# Designing a minibinder for a Rhamnella rubrinervis exonuclease

The target is a 3'-5' exonuclease domain-containing protein from Rhamnella rubrinervis.

Target sequence: MEDQKVTFGLRTGGVIETVDVLVTQSEERAQTWLHKALQGQDAAMLYIGIDCHFTTDNVPATVEIAIGTSCLIFQLRGSKLPGPILDFLQKNSAKTFLTTKRLKGKLMTALRDDLGVRTFDCIQARKFLEYKEGSMRLPNWRDEAAKILRMDPVPPPDSVKNEDWGADCLTKVQMQFAATRCLVAIKLGLRFL

Starting binder sequence: MSDDEVRFRILVALLNHLRHRMTPADSQELNALQDQYENGDAEERAAALERVKDLFKRIRRRD

Structure prediction before any mutation:
């Protein structure tokens, strides 16, 4: 089986939301996912979580996209994004992309240089917490996010430090880690924008 | 810092990065809204926040 799916509960704001995760390397299934995820959304303004993960050699291995409570983890075989996903990422009209990753690091390099996303604009959601706390650096940002969003603990990087993002099959821990991080970014945007 | 102040500062920072997409009138409106927020009372600050949200949405729609 090339595709993987997991469904898990994530507590935010006093309610448990069901999060659906699809892991695929199939362009067709990624396109179908995108179409379905967008059908479930109000068209006024979308908040979209985005992230990337890498092999130990700093090669982009996955791109993660979350819309609502649905998350795609696309496995980059051959360092290419499907055309519909590429187009989606390049059109910023009525969309706000958010990440918990630092923007002057590997995420923007991967998207722009390795994957050909020429026009991509993204908000680093940690900035909301940094402004609120009055600090340029917030090493405990996961604790602050969980507190503000009234959510389950945000997984630390150590929870996936020994996992291979380039593997054919991702672990359940990797899938939940990536999806939760994307959802944290969305929720911070919804709270502060 | 309050949540509203965080929102305002984030939106201003985002709009400053987008000044190249703004008309001179849009840019002057942003300057005026910053002054209103810094110098206004609570009602004036709330109004400035709502208008900067609207400006952000308008500028982002043009892409």
């Amino acid at each position: 089986m090339e595709d993987q799916k997991v469904t898990f509960g994530l507590r935010t704001g006093g309610v448990i939301e069901t999060v659906d995760v699809l892991v695929t390397q199939s362009e067709e299934r990624a396109q179908t996912w995108l179409h379905k995820a967008l059908q479930g959304q109000d068209a006024a303004m979308l908040y979209i979580g985005i992230d990337c993960h890498f092999t130990t050699d700093n090669v982009p291995a996955t791109v993660e996209i979350a819309i609502g409570t649905s998350c795609l983890i696309f496995q980059l075989r051959g360092s290419k994004l499907p055309g519909p996903i590429l187009d989606f990422l390049q059109k910023n009209s009525a969309k706000t992309f958010l990440t918990t990753k630092r923007l002057k690091g590997k995420l923007m390099t991967a998207l722009r240089d390795d994957l050909g996303v020429r026009t991509f604009d993204c908000i680093q959601a940690r900035k909301f917490l940094e402004y609120k706390e009055g600090s340029m650096r917030l090493p405990n940002w996961r604790d602050e996010a969980a507190k503000i969003l009234r959510m389950d603990p945000v997984p630390p990087p150590d929870s996936v430090k020994n996992e291979d993002w380039g593997a054919d099959c991702l672990t359940k821990v990797q899938m939940q880690f990536a999806a939760t991080r994307c959802l944290v970014a969305i929720k911070l945007g919804l709270r502060f924008l | 810092m309050s949540d509203d102040e965080v929102r305002f500062r984030i939106l201003v920072a985002l709009l400053n990065h987008l000044r190249h997409r703004m008309t001179p009138a849009d840019s002057q409106e942003l300057n005026a809204l910053q002054d209103q927020y810094e110098n206004g009372d609570a009602e004036e600050r709330a109004a400035a926040l709502e208008r900067v949200k609207d400006l952000f949405k308008r500028i982002r729609r043009r892409d």

All structures and binding effects here are computed, not measured, and may be mistaken.

## Helix 1 and the chain ends

Trial 1. Is the binder's A13Y/H17Q/R61A variant predicted to outperform the parent sequence (the best design so far, here the starting one)?

Result: Yes, it is predicted to outperform, and it becomes the parent. In helix 1, A13 only grazes target Y131, whereas Y13 lies against both K127 and Y131. Neither H17 nor Q17 holds a lasting contact, and R61A in helix 3 gives up a backbone hydrogen bond to target S93. The added aromatic surface is the likeliest benefit, though no mutation is tested alone.

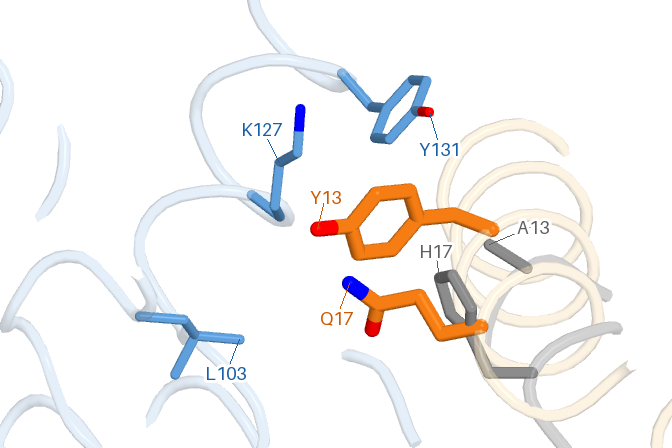
A13Y and H17Q near target L103, K127 and Y131, with old side chains gray, new ones orange and target residues blue. Only one of the repeated predictions is pictured each time, with dashes for its possible hydrogen bonds; a bond that most other predictions lack is treated as absent in the text.

Trial 2. Is the L11N/D63N variant predicted to bind more tightly than the parent sequence?

Result: Yes, more tightly in the prediction, and both mutations are kept. L11 in helix 1 brushes target L193, and terminal D63 brushes target K91; neither asparagine keeps a consistent contact. Binder R60 gains a hydrogen bond to the target's S93 backbone, but the contacts do little to explain the improvement.

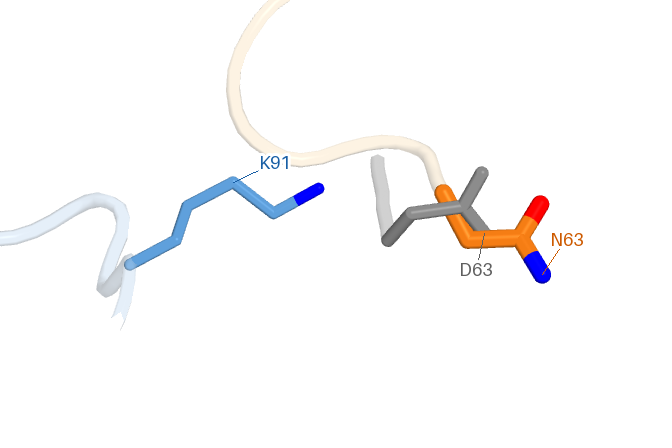
D63N near target K91.

Trial 3. Where is the M1P/D3E variant predicted to land relative to the parent sequence?

Result: Below it, so the parent stays. Binder M1 rests on target Y131 and K132, with a backbone hydrogen bond to K132, while P1 only skims them. D3 in helix 1 forms salt bridges with target K132 and R191 and touches F192; the longer E3 retains just the R191 bridge. A looser N-terminal attachment may explain the drop.

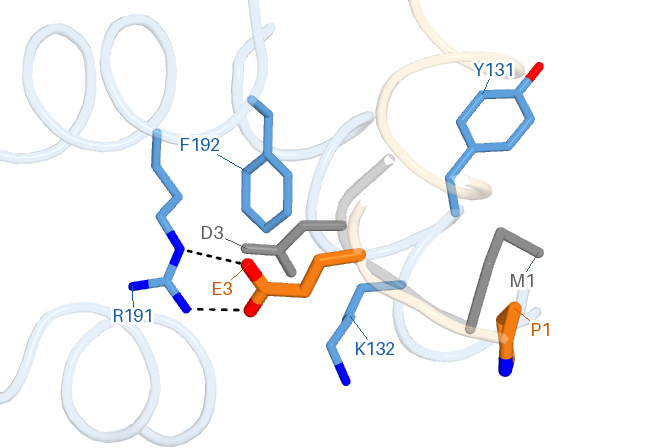
M1P and D3E beside target Y131, K132, R191 and F192.

Trial 4. Does the I10A/L14S variant outperform the parent sequence in predicted binding?

Result: Yes, by a large predicted margin, and it becomes the parent. Both helix 1 side chains shrink, and the binder shifts. I10 contacts target K127, F128 and Y131, whereas A10 sits against F128 and F192. S14 touches target I123, as L14 does. Binder N11 now hydrogen-bonds to the target's F192 backbone and meets L193. Less bulk probably lets the helix seat better, though the credit cannot be divided.

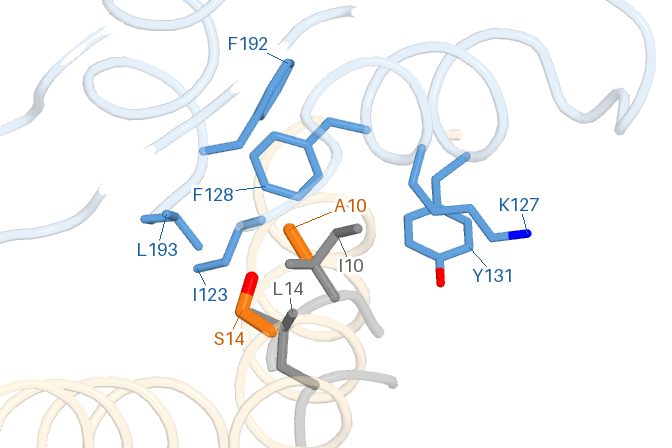
I10A and L14S among target I123, K127, F128, Y131, F192 and L193.

## Helix 3 and the N-terminal patch

Trial 5. Is the D3E/K57R/R60M variant expected to bind more tightly than the parent sequence?

Result: No, about as tightly in the prediction, so the parent stands. E3 again loses the bridge to target K132. In helix 3, R57 grazes target M45, Y47 and L193, where K57 has no lasting partner. R60 hydrogen-bonds to target T96 and the A44 backbone; M60 instead leans on M45 and T96 and forms a backbone hydrogen bond with A94. Nonpolar contact may offset the lost polar bonds.

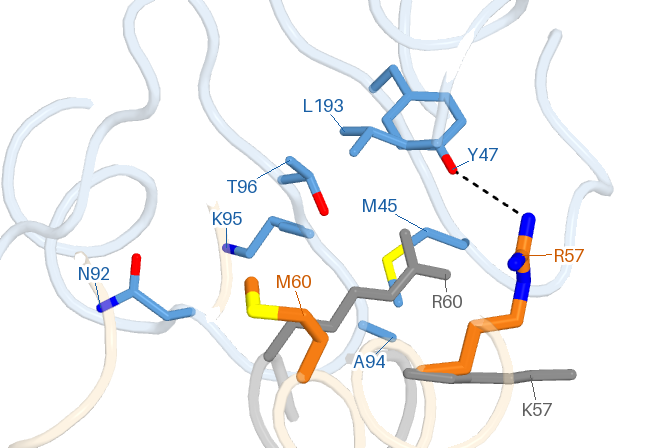
R60M and K57R near target M45, Y47, N92, A94, K95, T96 and L193.

Trial 6. Where does the M1P/D3E variant land in the predictions relative to the current parent sequence?

Result: On par, and it is not adopted. P1 touches target K132 but lacks M1's hydrogen bond and Y131 contact. This time E3 keeps both salt bridges and adds contact with target F192. The same pair fares worse in trial 3, suggesting that its cost depends on how the helix sits.

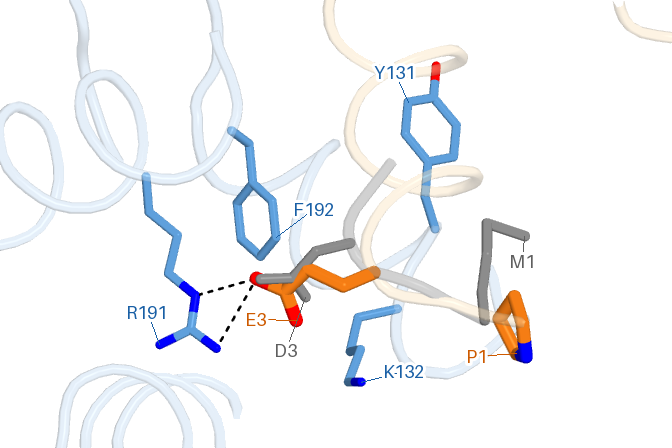
M1P and D3E beside target Y131, K132, R191 and F192.

Trial 7. Is the V6A/R21N variant predicted to outperform the parent sequence?

Result: No, it is predicted to underperform and is dropped. In helix 1, V6 nestles among target Y131, K132 and F192, while A6 no longer reaches Y131. N21 loses R21's salt bridge with target D121. Binder M1 and R60 also lose hydrogen bonds. An underfilled aromatic patch is one plausible cause, and the missing charge pair another.

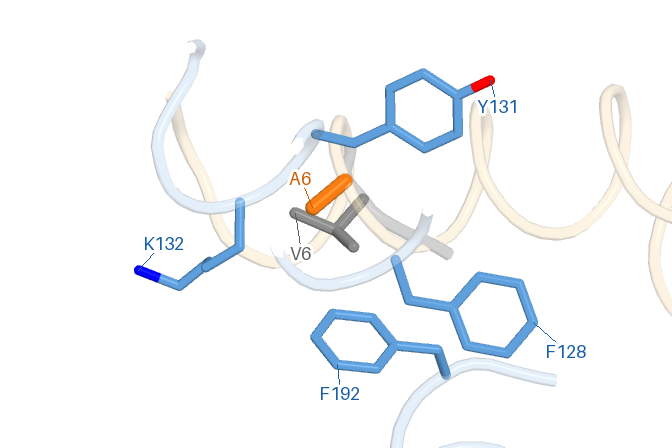
V6A among target F128, Y131, K132 and F192.

## The aromatic patch and its surroundings

Trial 8. Is the A10D/S14L/N63R variant predicted to bind more tightly than the parent sequence?

Result: No, it is predicted to bind far less tightly and is dropped. No reliable binding arrangement emerges, so the new contacts are unknown. In the parent, A10 faces target F128 and F192, S14 meets I123, and N63 brushes N92. Burying aspartate against two phenylalanines would be costly, and L14 restores bulk removed in trial 4, but these explanations are inferences.

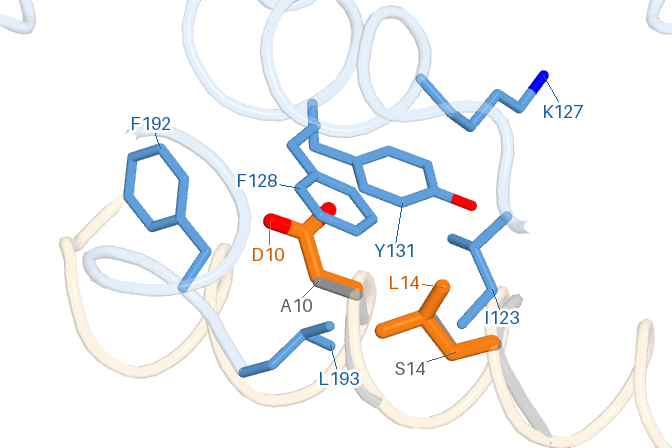
A10D and S14L, laid onto the parent's pose, among target I123, K127, F128, Y131, F192 and L193.

Trial 9. Where is the V6L/R7F variant predicted to land relative to the parent sequence?

Result: Below it, leaving the parent in place. L6 keeps target Y131 and F192 but loses K132. Next along helix 1, R7 hydrogen-bonds to the target's R191 backbone despite the nearby positive charge; F7 cannot, and keeps only the F192 contact. Binder M1 and D3 also lose their polar links to K132. The extra hydrophobic surface apparently fails to compensate.

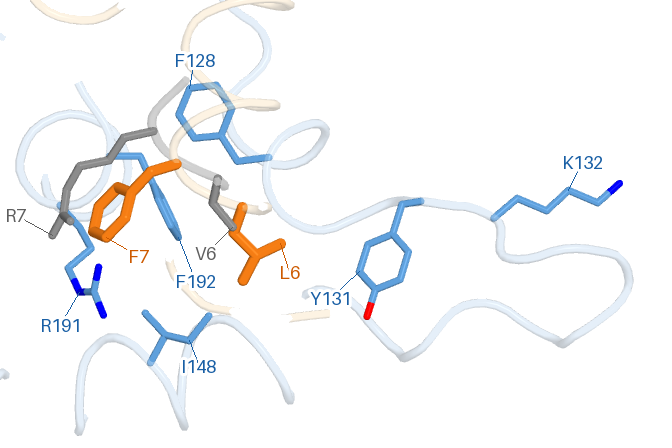
V6L and R7F near target F128, Y131, K132, I148, R191 and F192.

Trial 10. Does the R9I/A61I variant outperform the parent sequence in predicted binding?

Result: No, they are predicted to perform alike, and the parent remains. In helix 1, I9 lies against target Y131 just as R9 does, suggesting that this contact needs carbon surface more than charge. I61 makes fuller contact with target A94 than A61 does, without evident benefit.

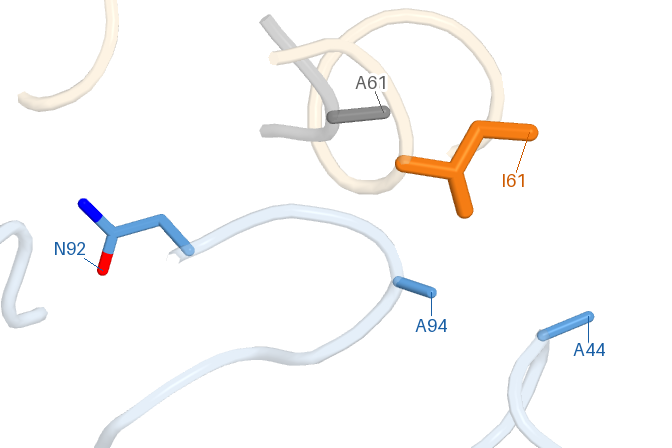
A61I near target A44, N92 and A94.

Trial 11. Is the L18H/K53W variant expected to bind more tightly than the parent sequence?

Result: No, far less tightly in the prediction, so it is discarded. In helix 1, H18 keeps L18's contact with target D121 and adds I123. In helix 3, K53 grazes target L193, and W53 grazes L193 and M45. Farther away, binder R7 loses its hydrogen bond to target R191, and A10 loses F192. The new rings may disturb how the helices sit, though the local contacts do not explain so large a drop.

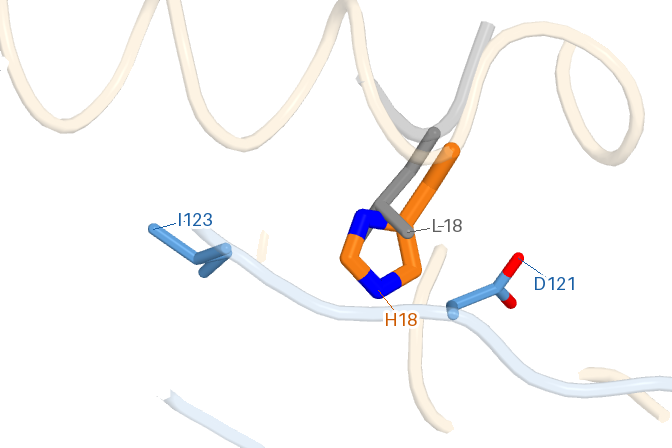
L18H beside target D121 and I123.

Trial 12. Where is the R7F/N11M variant predicted to land relative to the parent sequence?

Result: Far below it, and the parent stays. F7 and M11 still touch target F192 and L193, respectively, but the hydrogen bonds from R7 and N11 to the target's R191 and F192 backbone disappear. Binder D3 also loses R191, and A10 loses F192. The target's C-terminus appears to prefer polar partners that can engage its backbone.

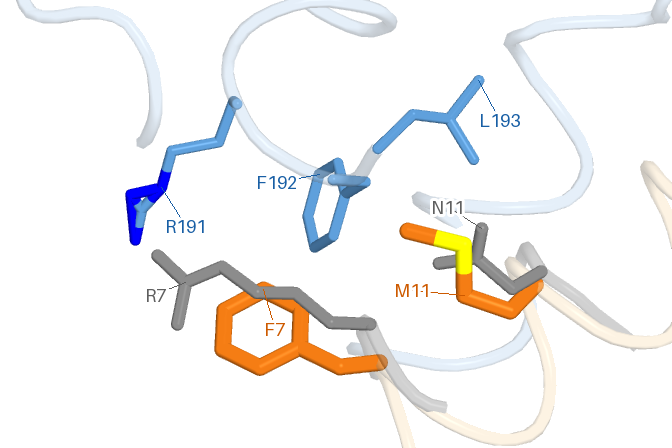
R7F and N11M beside target R191, F192 and L193.

Trial 13. Is the A10S/K57G/R62Y variant predicted to outperform the parent sequence?

Result: No, it is predicted to underperform by a wide margin and is dropped. S10 keeps A10's contacts with target F128 and F192, but brings a hydroxyl into nonpolar surroundings. G57 grazes target M45, and Y62, like R62 in the binder's tail, only brushes N92. Binder N11 and R60 lose their hydrogen bonds to the target backbone. Either the hydroxyl or glycine's tendency to destabilize a helix could be responsible.

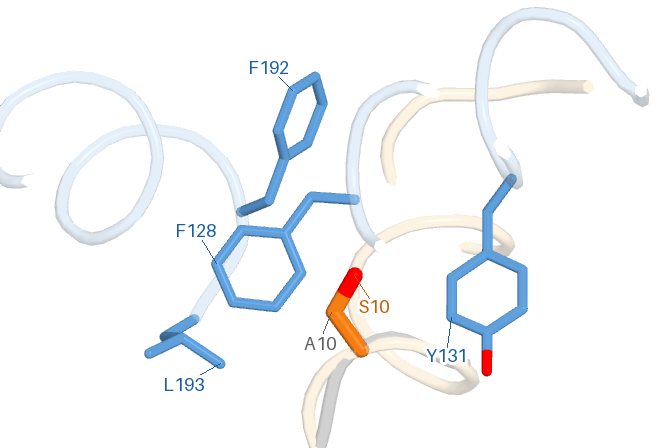
A10S among target F128, Y131, F192 and L193.

## Around target I123 and D121

Trial 14. Is the Q17E/F56L variant predicted to bind more tightly than the parent sequence?

Result: No, less tightly in the prediction, so neither mutation is kept. Q17 grazes target C122, while E17 gains a salt bridge with K104. In helix 3, F56 spans target I123 and L193, but the smaller L56 reaches only L193. The lost hydrophobic contact may outweigh the new charge pair.

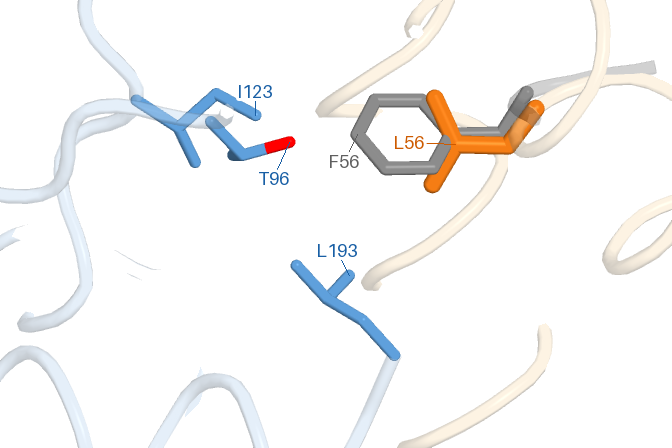
F56L near target T96, I123 and L193.

Trial 15. Where is the R9I/Y13D variant predicted to land relative to the parent sequence?

Result: Below it, and it is set aside. I9 preserves the contact with target Y131. Y13 covers target I123, K127 and Y131; D13 forms a salt bridge with K127 and a hydrogen bond with Y131, but loses I123, as does binder F56. Since R9I appears tolerated in trial 10, losing the aromatic ring is the likelier cause.

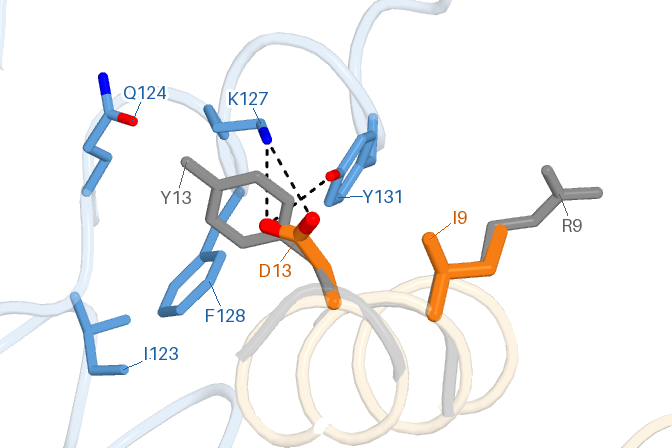
Y13D and R9I near target I123, Q124, K127, F128 and Y131.

Trial 16. Does the R21V/R62K variant outperform the parent sequence in predicted binding?

Result: No, their predicted performance is similar, and the parent is retained. V21 gives up the salt bridge with target D121, which binder L18 and H20 also stop contacting. K62 brushes target S93 instead of N92. The D121 contacts therefore seem dispensable, pointing toward V6A as the problem in trial 7.

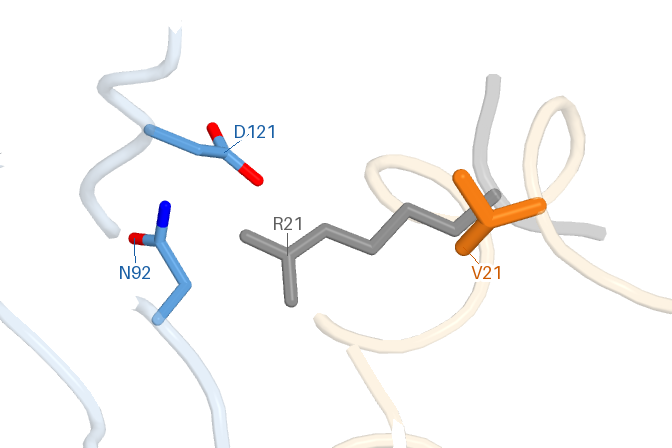
R21V near target N92 and D121.

## What this target wants

The best design comes from trial 4. It carries I10A, L11N, A13Y, L14S, H17Q, R61A and D63N, and is predicted to bind far better than the start, with a confidently modelled interface.

Final binder sequence: MSDDEVRFRANVYSLNQLRHRMTPADSQELNALQDQYENGDAEERAAALERVKDLFKRIRARN

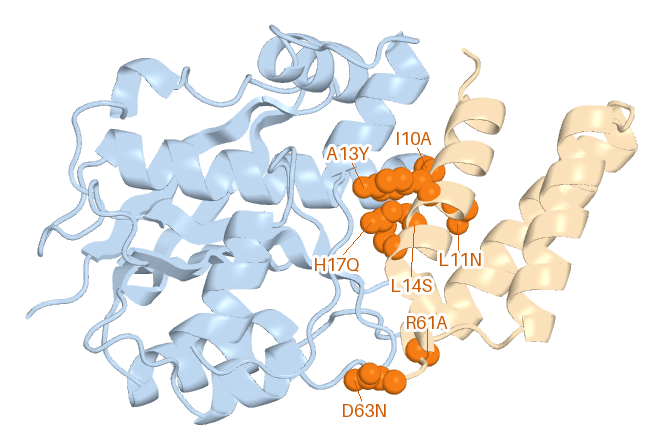
The final complex, with the target pale blue, the binder pale orange and side chains that differ from the start as orange spheres.

The predictions favor a helix 1 fitted closely against target F128, Y131 and F192, with valine at binder position 6, a small nonpolar alanine at 10 and a small residue at 14. Aromatic Y13 and F56 cover the surface around target I123. Binder R7 and N11 hydrogen-bond to the target's C-terminal backbone, while an acidic residue at 3 pairs with K132 and R191. Binder positions 9, 21 and 60–62 appear more forgiving.

Although the mutations are tested only in combination, the predictions argue against bulk or polarity at binder position 10, hydrophobic replacements for R7 and N11, the L18H/K53W pair, and giving up the rings at 13 or 56, even when a new salt bridge forms.